The target is a DUF924 domain-containing protein from Alphaproteobacteria, and the sequence used here may be just one domain of it. The site is mostly helical surface, mixing nonpolar side chains with charged ones.

Target sequence: MQATPDTVLDFWFDPAHEPLWFVRDDTFDAAIEERFRSVFEAAARGDLDHWQATPRGALALVIVLDQFSRNLLRGDPATFAQDEKARAIADAALGGGDDERLETATERRFLYMPFMHSERLDDQARCVALFMARGEDQKSLESAIRHRDIIARFGRFPHRNAVLGRTSTPAEAEFLTEPGSSF

Starting binder, a 65-residue minibinder: SEDEEFVEEVKKFMKKQGLEEEVREFRKTLSLKKRVEMVILLKNNGFSKDDISAVLKEIVKIKKR

Folding the sequences together gives this model.
Amino acid sequence: MQATPDTVLDFWFDPAHEPLWFVRDDTFDAAIEERFRSVFEAAARGDLDHWQATPRGALALVIVLDQFSRNLLRGDPATFAQDEKARAIADAALGGGDDERLETATERRFLYMPFMHSERLDDQARCVALFMARGEDQKSLESAIRHRDIIARFGRFPHRNAVLGRTSTPAEAEFLTEPGSSF
Amino acid sequence: SEDEEFVEEVKKFMKKQGLEEEVREFRKTLSLKKRVEMVILLKNNGFSKDDISAVLKEIVKIKKR
């Protein structure tokens, strides 16, 4: 199946799929595997970099690299391997004003998401600033603040420790027992 | 007023932290009320002075586009 930016965006933003964005669902993961594994691999190789020529194309590419990676590679350290590339694409899109050309707050949420997923404190500050300056998505601003707080406290996301083979400190282990510590 | 008193506290805080350049650019880009609300929200969520500065610098960049 040939994929376009609209193929990716129509799938991701289908209202039936919204409840599945932030939970583990094996059927949803399987659908992404069947339809979008080759798209993810092409994106990772740079074969789809031309999608950045439009705001929707940049958003689609970010979703492939930042979101589909998490559906396709669950439990594998490679889950996070494209995060830097997704951030670079999001950064370039923001420099061109692409977020202003997207239609909805939800679309902008996913354009900004690579910064929320970064273990760098400066990326976290940027994510908070983006949602704060927009002023349209209070839930995402609150989430950005929580993500930033974790990085400020630990320098990393403790919930990734197991999959990355990182030993948790006692403080991280205690944090991991709290509701909402994994996302 | 209470807003004016709070604004003076924010100005003193930012000057004490060495953020004078950021204060000047911040004033140019946002309404006074919005600037105050942002700083309060960040402070109440435990952001350090350096972290508040980092967020404000990013907001200035976003608003200059």

All structures and outcomes here are computed predictions, and none has been checked by experiment.

The binder meets the site mainly through helix 3, helix 4 and the loop between them. These cover the target stretch from A125 to A133, along with I145 and R148, while the binder's tail reaches target L94 and D99. Edits always refer to the binder, and residues numbered above 65 belong to the target. The starting design is the first running best.

## Trial 1: L42P+A54Q+V55D

L42, in helix 3, rests against target M132. In helix 4, A54 grazes A125, and V55 sits against A125, V128 and A129.

Within the binder, these changes greatly decrease its predicted affinity for the target. No reliable pose emerges. Proline tends to break helices, and aspartate would put a charge against a nonpolar patch. Either could be responsible, but the edits are not tested separately.

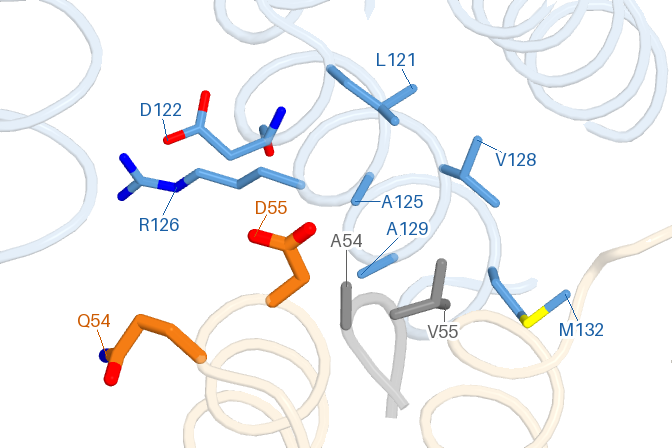
V55D and A54Q overlaid on the earlier pose near target A125, V128 and A129, with old side chains gray, new ones orange and target residues blue. The close-ups each come from a single predicted structure, whose polar contacts are dashed; some don't hold up in repeat predictions, and the text doesn't count them.

## Trial 2: V55G+R65Q

V55 covers the nonpolar patch around target V128. R65, at the binder's tail, hydrogen-bonds to the L94 backbone and forms a salt bridge with D99.

Where these edits are made, the binder's modelled affinity falls steeply, and its placement becomes uncertain. Glycine removes a packing side chain and favors helix poorly, while glutamine lacks the charge for a salt bridge. Both plausibly contribute.

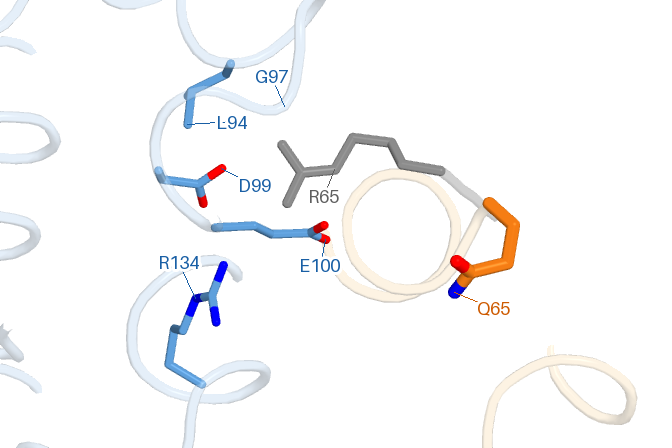
R65Q overlaid on the earlier pose near target L94, D99 and E100.

## Trial 3: E2K+Q17N+F47W

E2 and Q17, in helix 1, have no lasting contact with the target. F47, in the loop between helices 3 and 4, lies against V128, I145 and R148.

If the binder is given these edits, it is predicted to bind the target much better, and this becomes the running best. W47 keeps V128 and R148 and adds a hydrogen bond to D149, while binder L41 takes over its contact with I145. K2 and N17 stay off the interface. Tryptophan is the likeliest contributor, since it combines an aromatic face with an NH donor that phenylalanine lacks, though the trial does not isolate it.

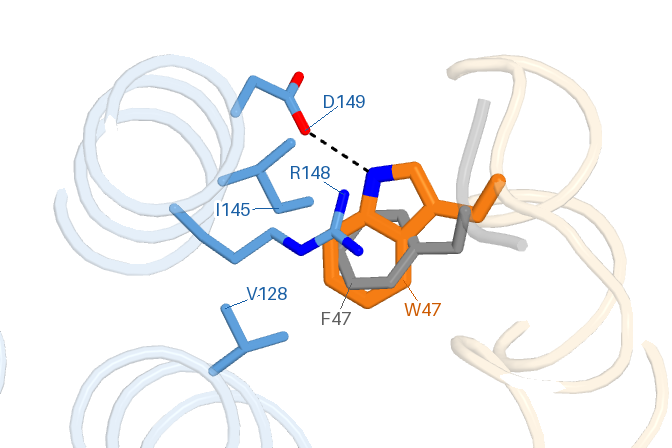
F47W beside target V128, I145, R148 and D149.

## Trial 4: M38Y+D51Q

M38, in helix 3, touches target M132. D51, in helix 4, lies against R148 and forms a salt bridge with it.

Together, these changes sharply decrease the binder's computed affinity. Y38 keeps M132 and reaches L141, but Q51 only brushes R148, and binder V55 loses A125 and V128. The missing charge pair may matter, or the bulky tyrosine may pry helix 4 away from its patch.

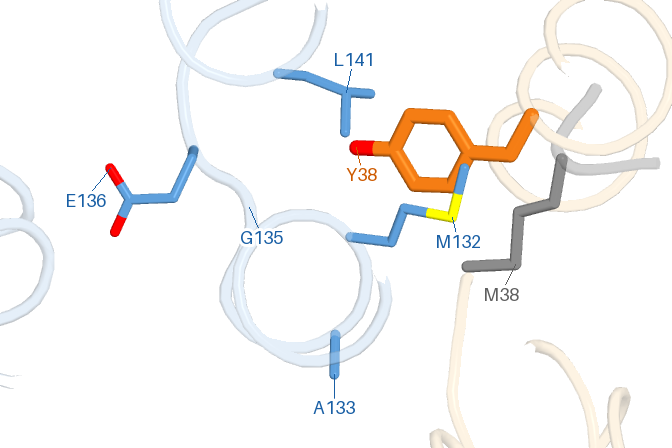
M38Y near target M132 and L141.

## Trial 5: D51P

This edit acts alone on D51, the salt-bridge partner of target R148.

With D51P, predicted affinity drops a long way. P51 still touches R148, but the salt bridge is gone, the pose shifts and binder V55 loses A125. Proline both removes the charge and constrains the backbone, so the loss could be electrostatic, structural or both.

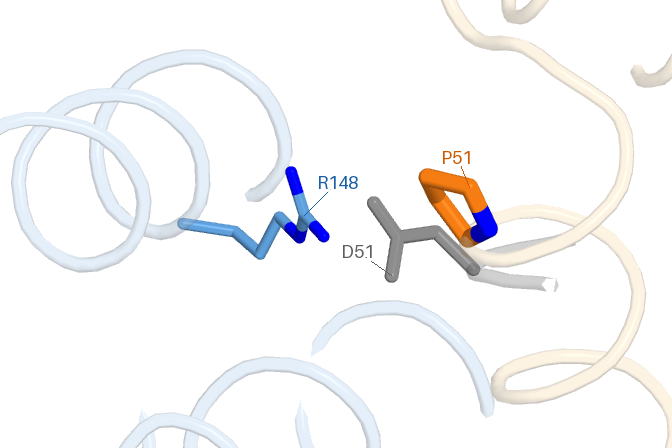
D51P next to target R148.

## Trial 6: L41T

In the running best, L41 of helix 3 rests against target I145.

Given L41T, the binder is expected to bind far worse. T41 hardly reaches I145, and binder N45 trades its own contact with I145 for a hydrogen bond to D149. In this design, the shorter side chain seems to leave I145 poorly covered, and the new polar contact does not appear to compensate.

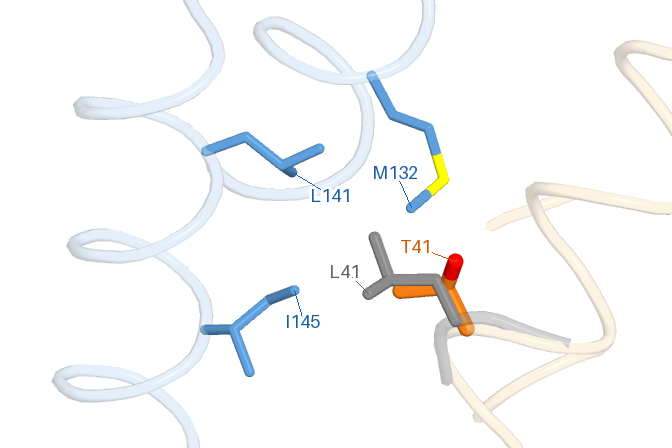
L41T among target M132, L141 and I145.

## Trial 7: L42V+D51E+R65H

L42 touches target M132, D51 pairs with R148, and R65 hydrogen-bonds to the L94 backbone.

These changes greatly decrease the binder's predicted affinity. V42 has no persistent target contact. E51 keeps the salt bridge, and H65 keeps the backbone bond while touching G95. Elsewhere, binder W47 loses V128 and E58 moves from A129 to A125, while K34 and I62 gain hydrogen bonds to G135 and R134. Valine's shorter reach is a reasonable suspect, but any of the edits could drive this rearrangement.

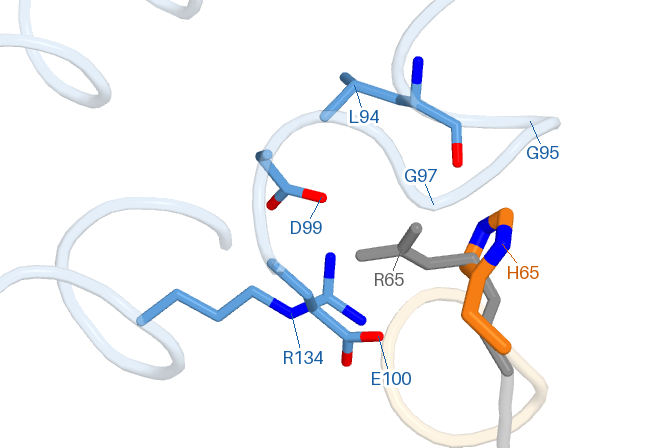
R65H near target L94, G95 and D99.

## Trial 8: K15E+W47F

K15, in helix 1, makes no steady target contact. W47 lies against V128 and R148 and hydrogen-bonds to D149.

Where this pair is introduced, modelled affinity falls sharply. F47 regains I145 but has no bond to D149, and binder L41 loses I145. This mirrors trial 3 and strengthens the case for tryptophan, although the charge reversal at position 15 could also play a part.

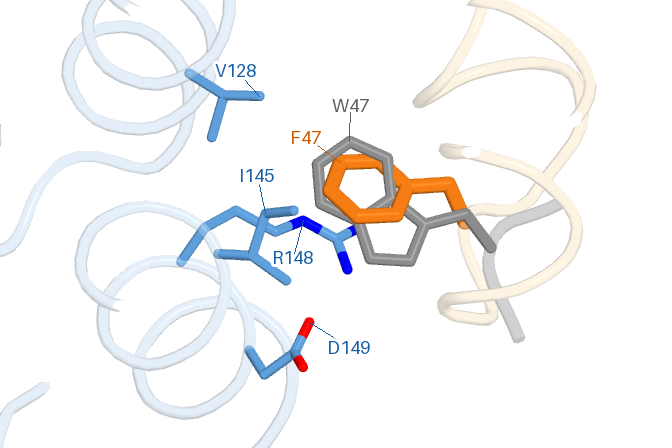
W47F beside target V128, I145, R148 and D149.

## Trial 9: K11Y

K11 sits in helix 1, with no lasting contact with the target.

If the binder is given K11Y, it is predicted to bind better, and the edit is carried into the running best. Y11 also stays off the interface, so the contacts do not explain the gain. An effect on the binder's own fold is possible.

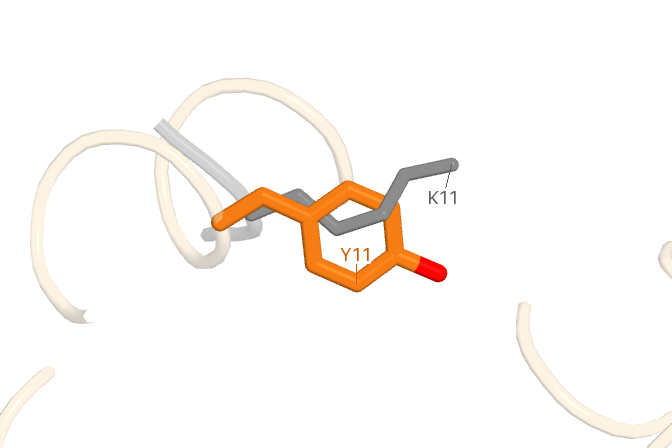
K11Y, with no target residue close enough to be drawn.

## Trial 10: L30V+L41T

L30 is a loop residue without a steady target contact. L41 now touches both L141 and I145 of the target.

Within the binder, this pair increases its computed affinity and gives a new running best. V30 remains off the interface, T41 settles against M132, and binder L42 extends to I145.

The same L41T edit gave a large predicted loss in trial 6, before Y11 and V30 were present. Here a neighbor covers I145, which may be why the smaller residue is acceptable. The gain cannot be assigned to threonine alone.

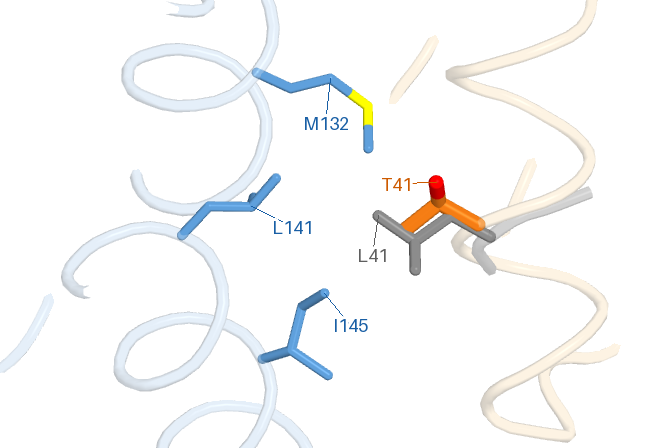
L41T among target M132, L141 and I145.

## Trial 11: L42I+I59L

L42 now spans target M132 and I145. I59, in helix 4, contacts A129 and M132.

With these swaps, the binder's predicted affinity declines steeply. L59 keeps its partners and adds A133, and binder E58 gains A125, but I42 has no stable hold on the target. Isoleucine, like the valine of trial 7, branches close to the backbone, so leucine's shape may matter as much as its hydrophobicity. Neither swap is tested alone.

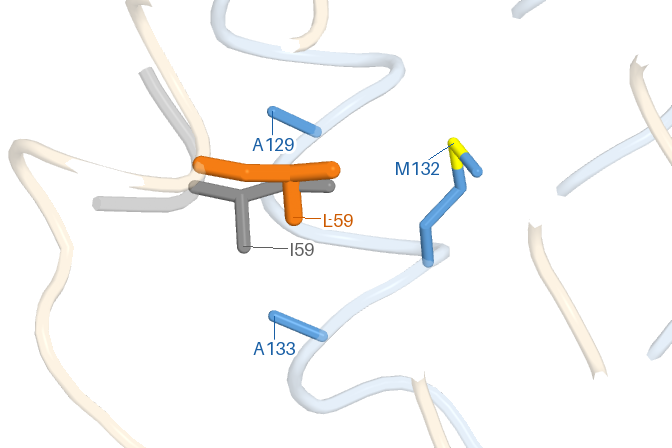
I59L beside target A129, M132 and A133.

## Trial 12: M38Q

M38 lies against target M132, methionine to methionine.

Given M38Q, the binder is expected to bind worse. Q38 still touches M132 and adds a hydrogen bond to its backbone. That bond probably fails to repay the cost of stripping water from an amide beside a nonpolar side chain.

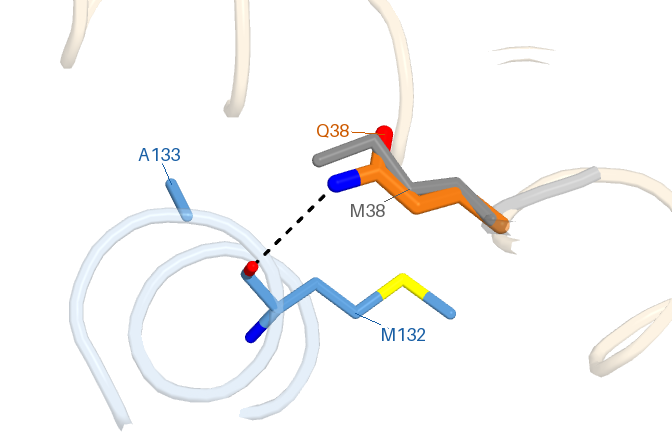
M38Q next to target M132 and A133.

## Trial 13: W47I+E58K+I59L

W47 engages target V128, R148 and D149. In helix 4, E58 lies against R126 and A129, and I59 against A129 and M132.

These changes greatly decrease the binder's modelled affinity, leaving no dependable pose. Isoleucine gives up the ring and the hydrogen-bond donor at position 47, while lysine would bring a positive charge near R126. Their shares, and that of I59L, cannot be separated.

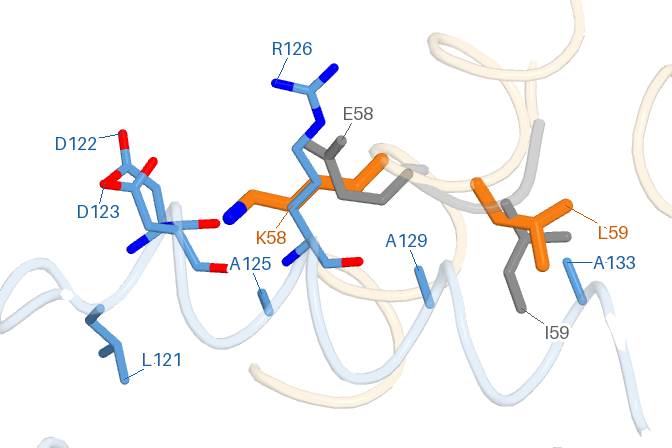
E58K and I59L overlaid on the earlier pose near target R126, A129 and A133.

## Trial 14: T41W+R65V

T41 touches target M132. R65 hydrogen-bonds to the L94 backbone and forms salt bridges with D99 and E100.

Where these edits are made, predicted affinity drops sharply. W41 contacts L141 in place of M132, and binder L42 loses I145. V65 only skims L94, G95, G97 and E100. The large ring may disturb the packing of helix 3, and valine can supply neither charge nor a side-chain hydrogen bond.

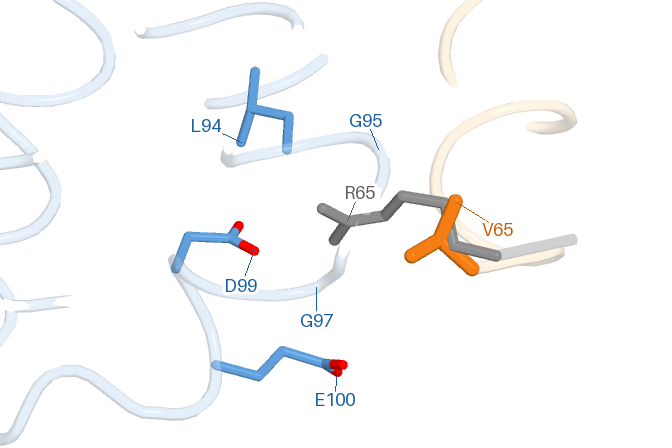
R65V near target L94, G95, G97, D99 and E100.

## Trial 15: V55Y+E58M+K63W

All of these positions are in helix 4. V55 sits against target A125, V128 and A129, E58 against R126 and A129, and K63 just brushes A133.

If the binder is given these edits, it is predicted to bind far worse, and no trustworthy pose is found. Tyrosine may be too large for the spot valine fills, and methionine removes a negative charge near R126. The added bulk of W63 could also contribute.

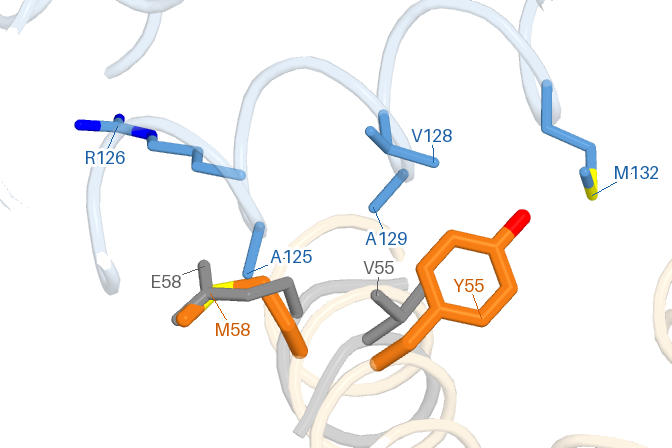
V55Y and E58M near target A125, R126, V128 and A129.

## Trial 16: N45D+R65Y

N45, in helix 3, touches target I145. R65 pairs with D99 and E100 and bonds to the L94 backbone.

This pair decreases the binder's computed affinity. D45 keeps I145 but sits close to the like-charged D149. Y65 makes only glancing contact with L94, G95 and E100, while binder I62 gains R134. Repulsion and the lost salt bridges are both plausible causes.

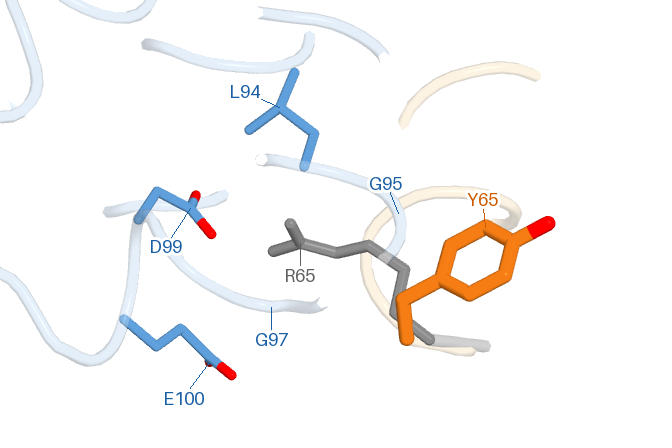
R65Y near target L94, G95, D99 and E100.

## What this target wants from a binder

The overall best is the design from trial 10, carrying E2K+K11Y+Q17N+L30V+L41T+F47W. It is predicted to bind far better than the start, with a confidently modelled interface.

Final binder: SKDEEFVEEVYKFMKKNGLEEEVREFRKTVSLKKRVEMVITLKNNGWSKDDISAVLKEIVKIKKR

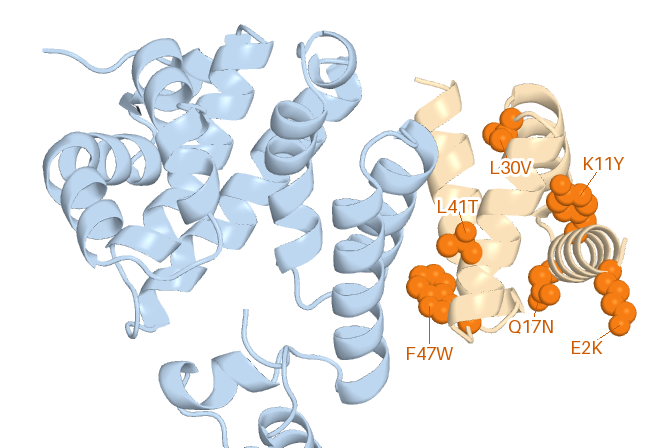
The whole final complex, with the target pale blue, the binder pale orange and side chains that differ from the start shown as orange spheres.

The predictions favor a closely fitted nonpolar center. Binder M38, L42 and I59 gather around target M132, with L42 also reaching I145. V55 fits against A125, V128 and A129, and I62 covers A129, L130 and A133. Position 41 depends on context: threonine appears to suit it when L42 covers I145.

Around that center, they favor side chains matched to the target's charges. These are tryptophan at 47, lying against V128 and R148 and bonding to D149; aspartate at 51 for R148; glutamate at 58 near R126; and arginine at 65 for D99, E100 and the L94 backbone. Neutral N45 touches I145 without adding a negative charge beside D149.

They disfavor glutamine at 38 and proline at 51, each tested alone. With less certainty, because the edits came in groups, they also disfavor proline or beta-branched residues at 42, glycine, aspartate or tyrosine at 55, bulky rings at 38 or 41, and replacing W47 or R65. Extra hydrogen bonds alone do not ensure a predicted gain, and positions away from the interface, such as 11, can still matter.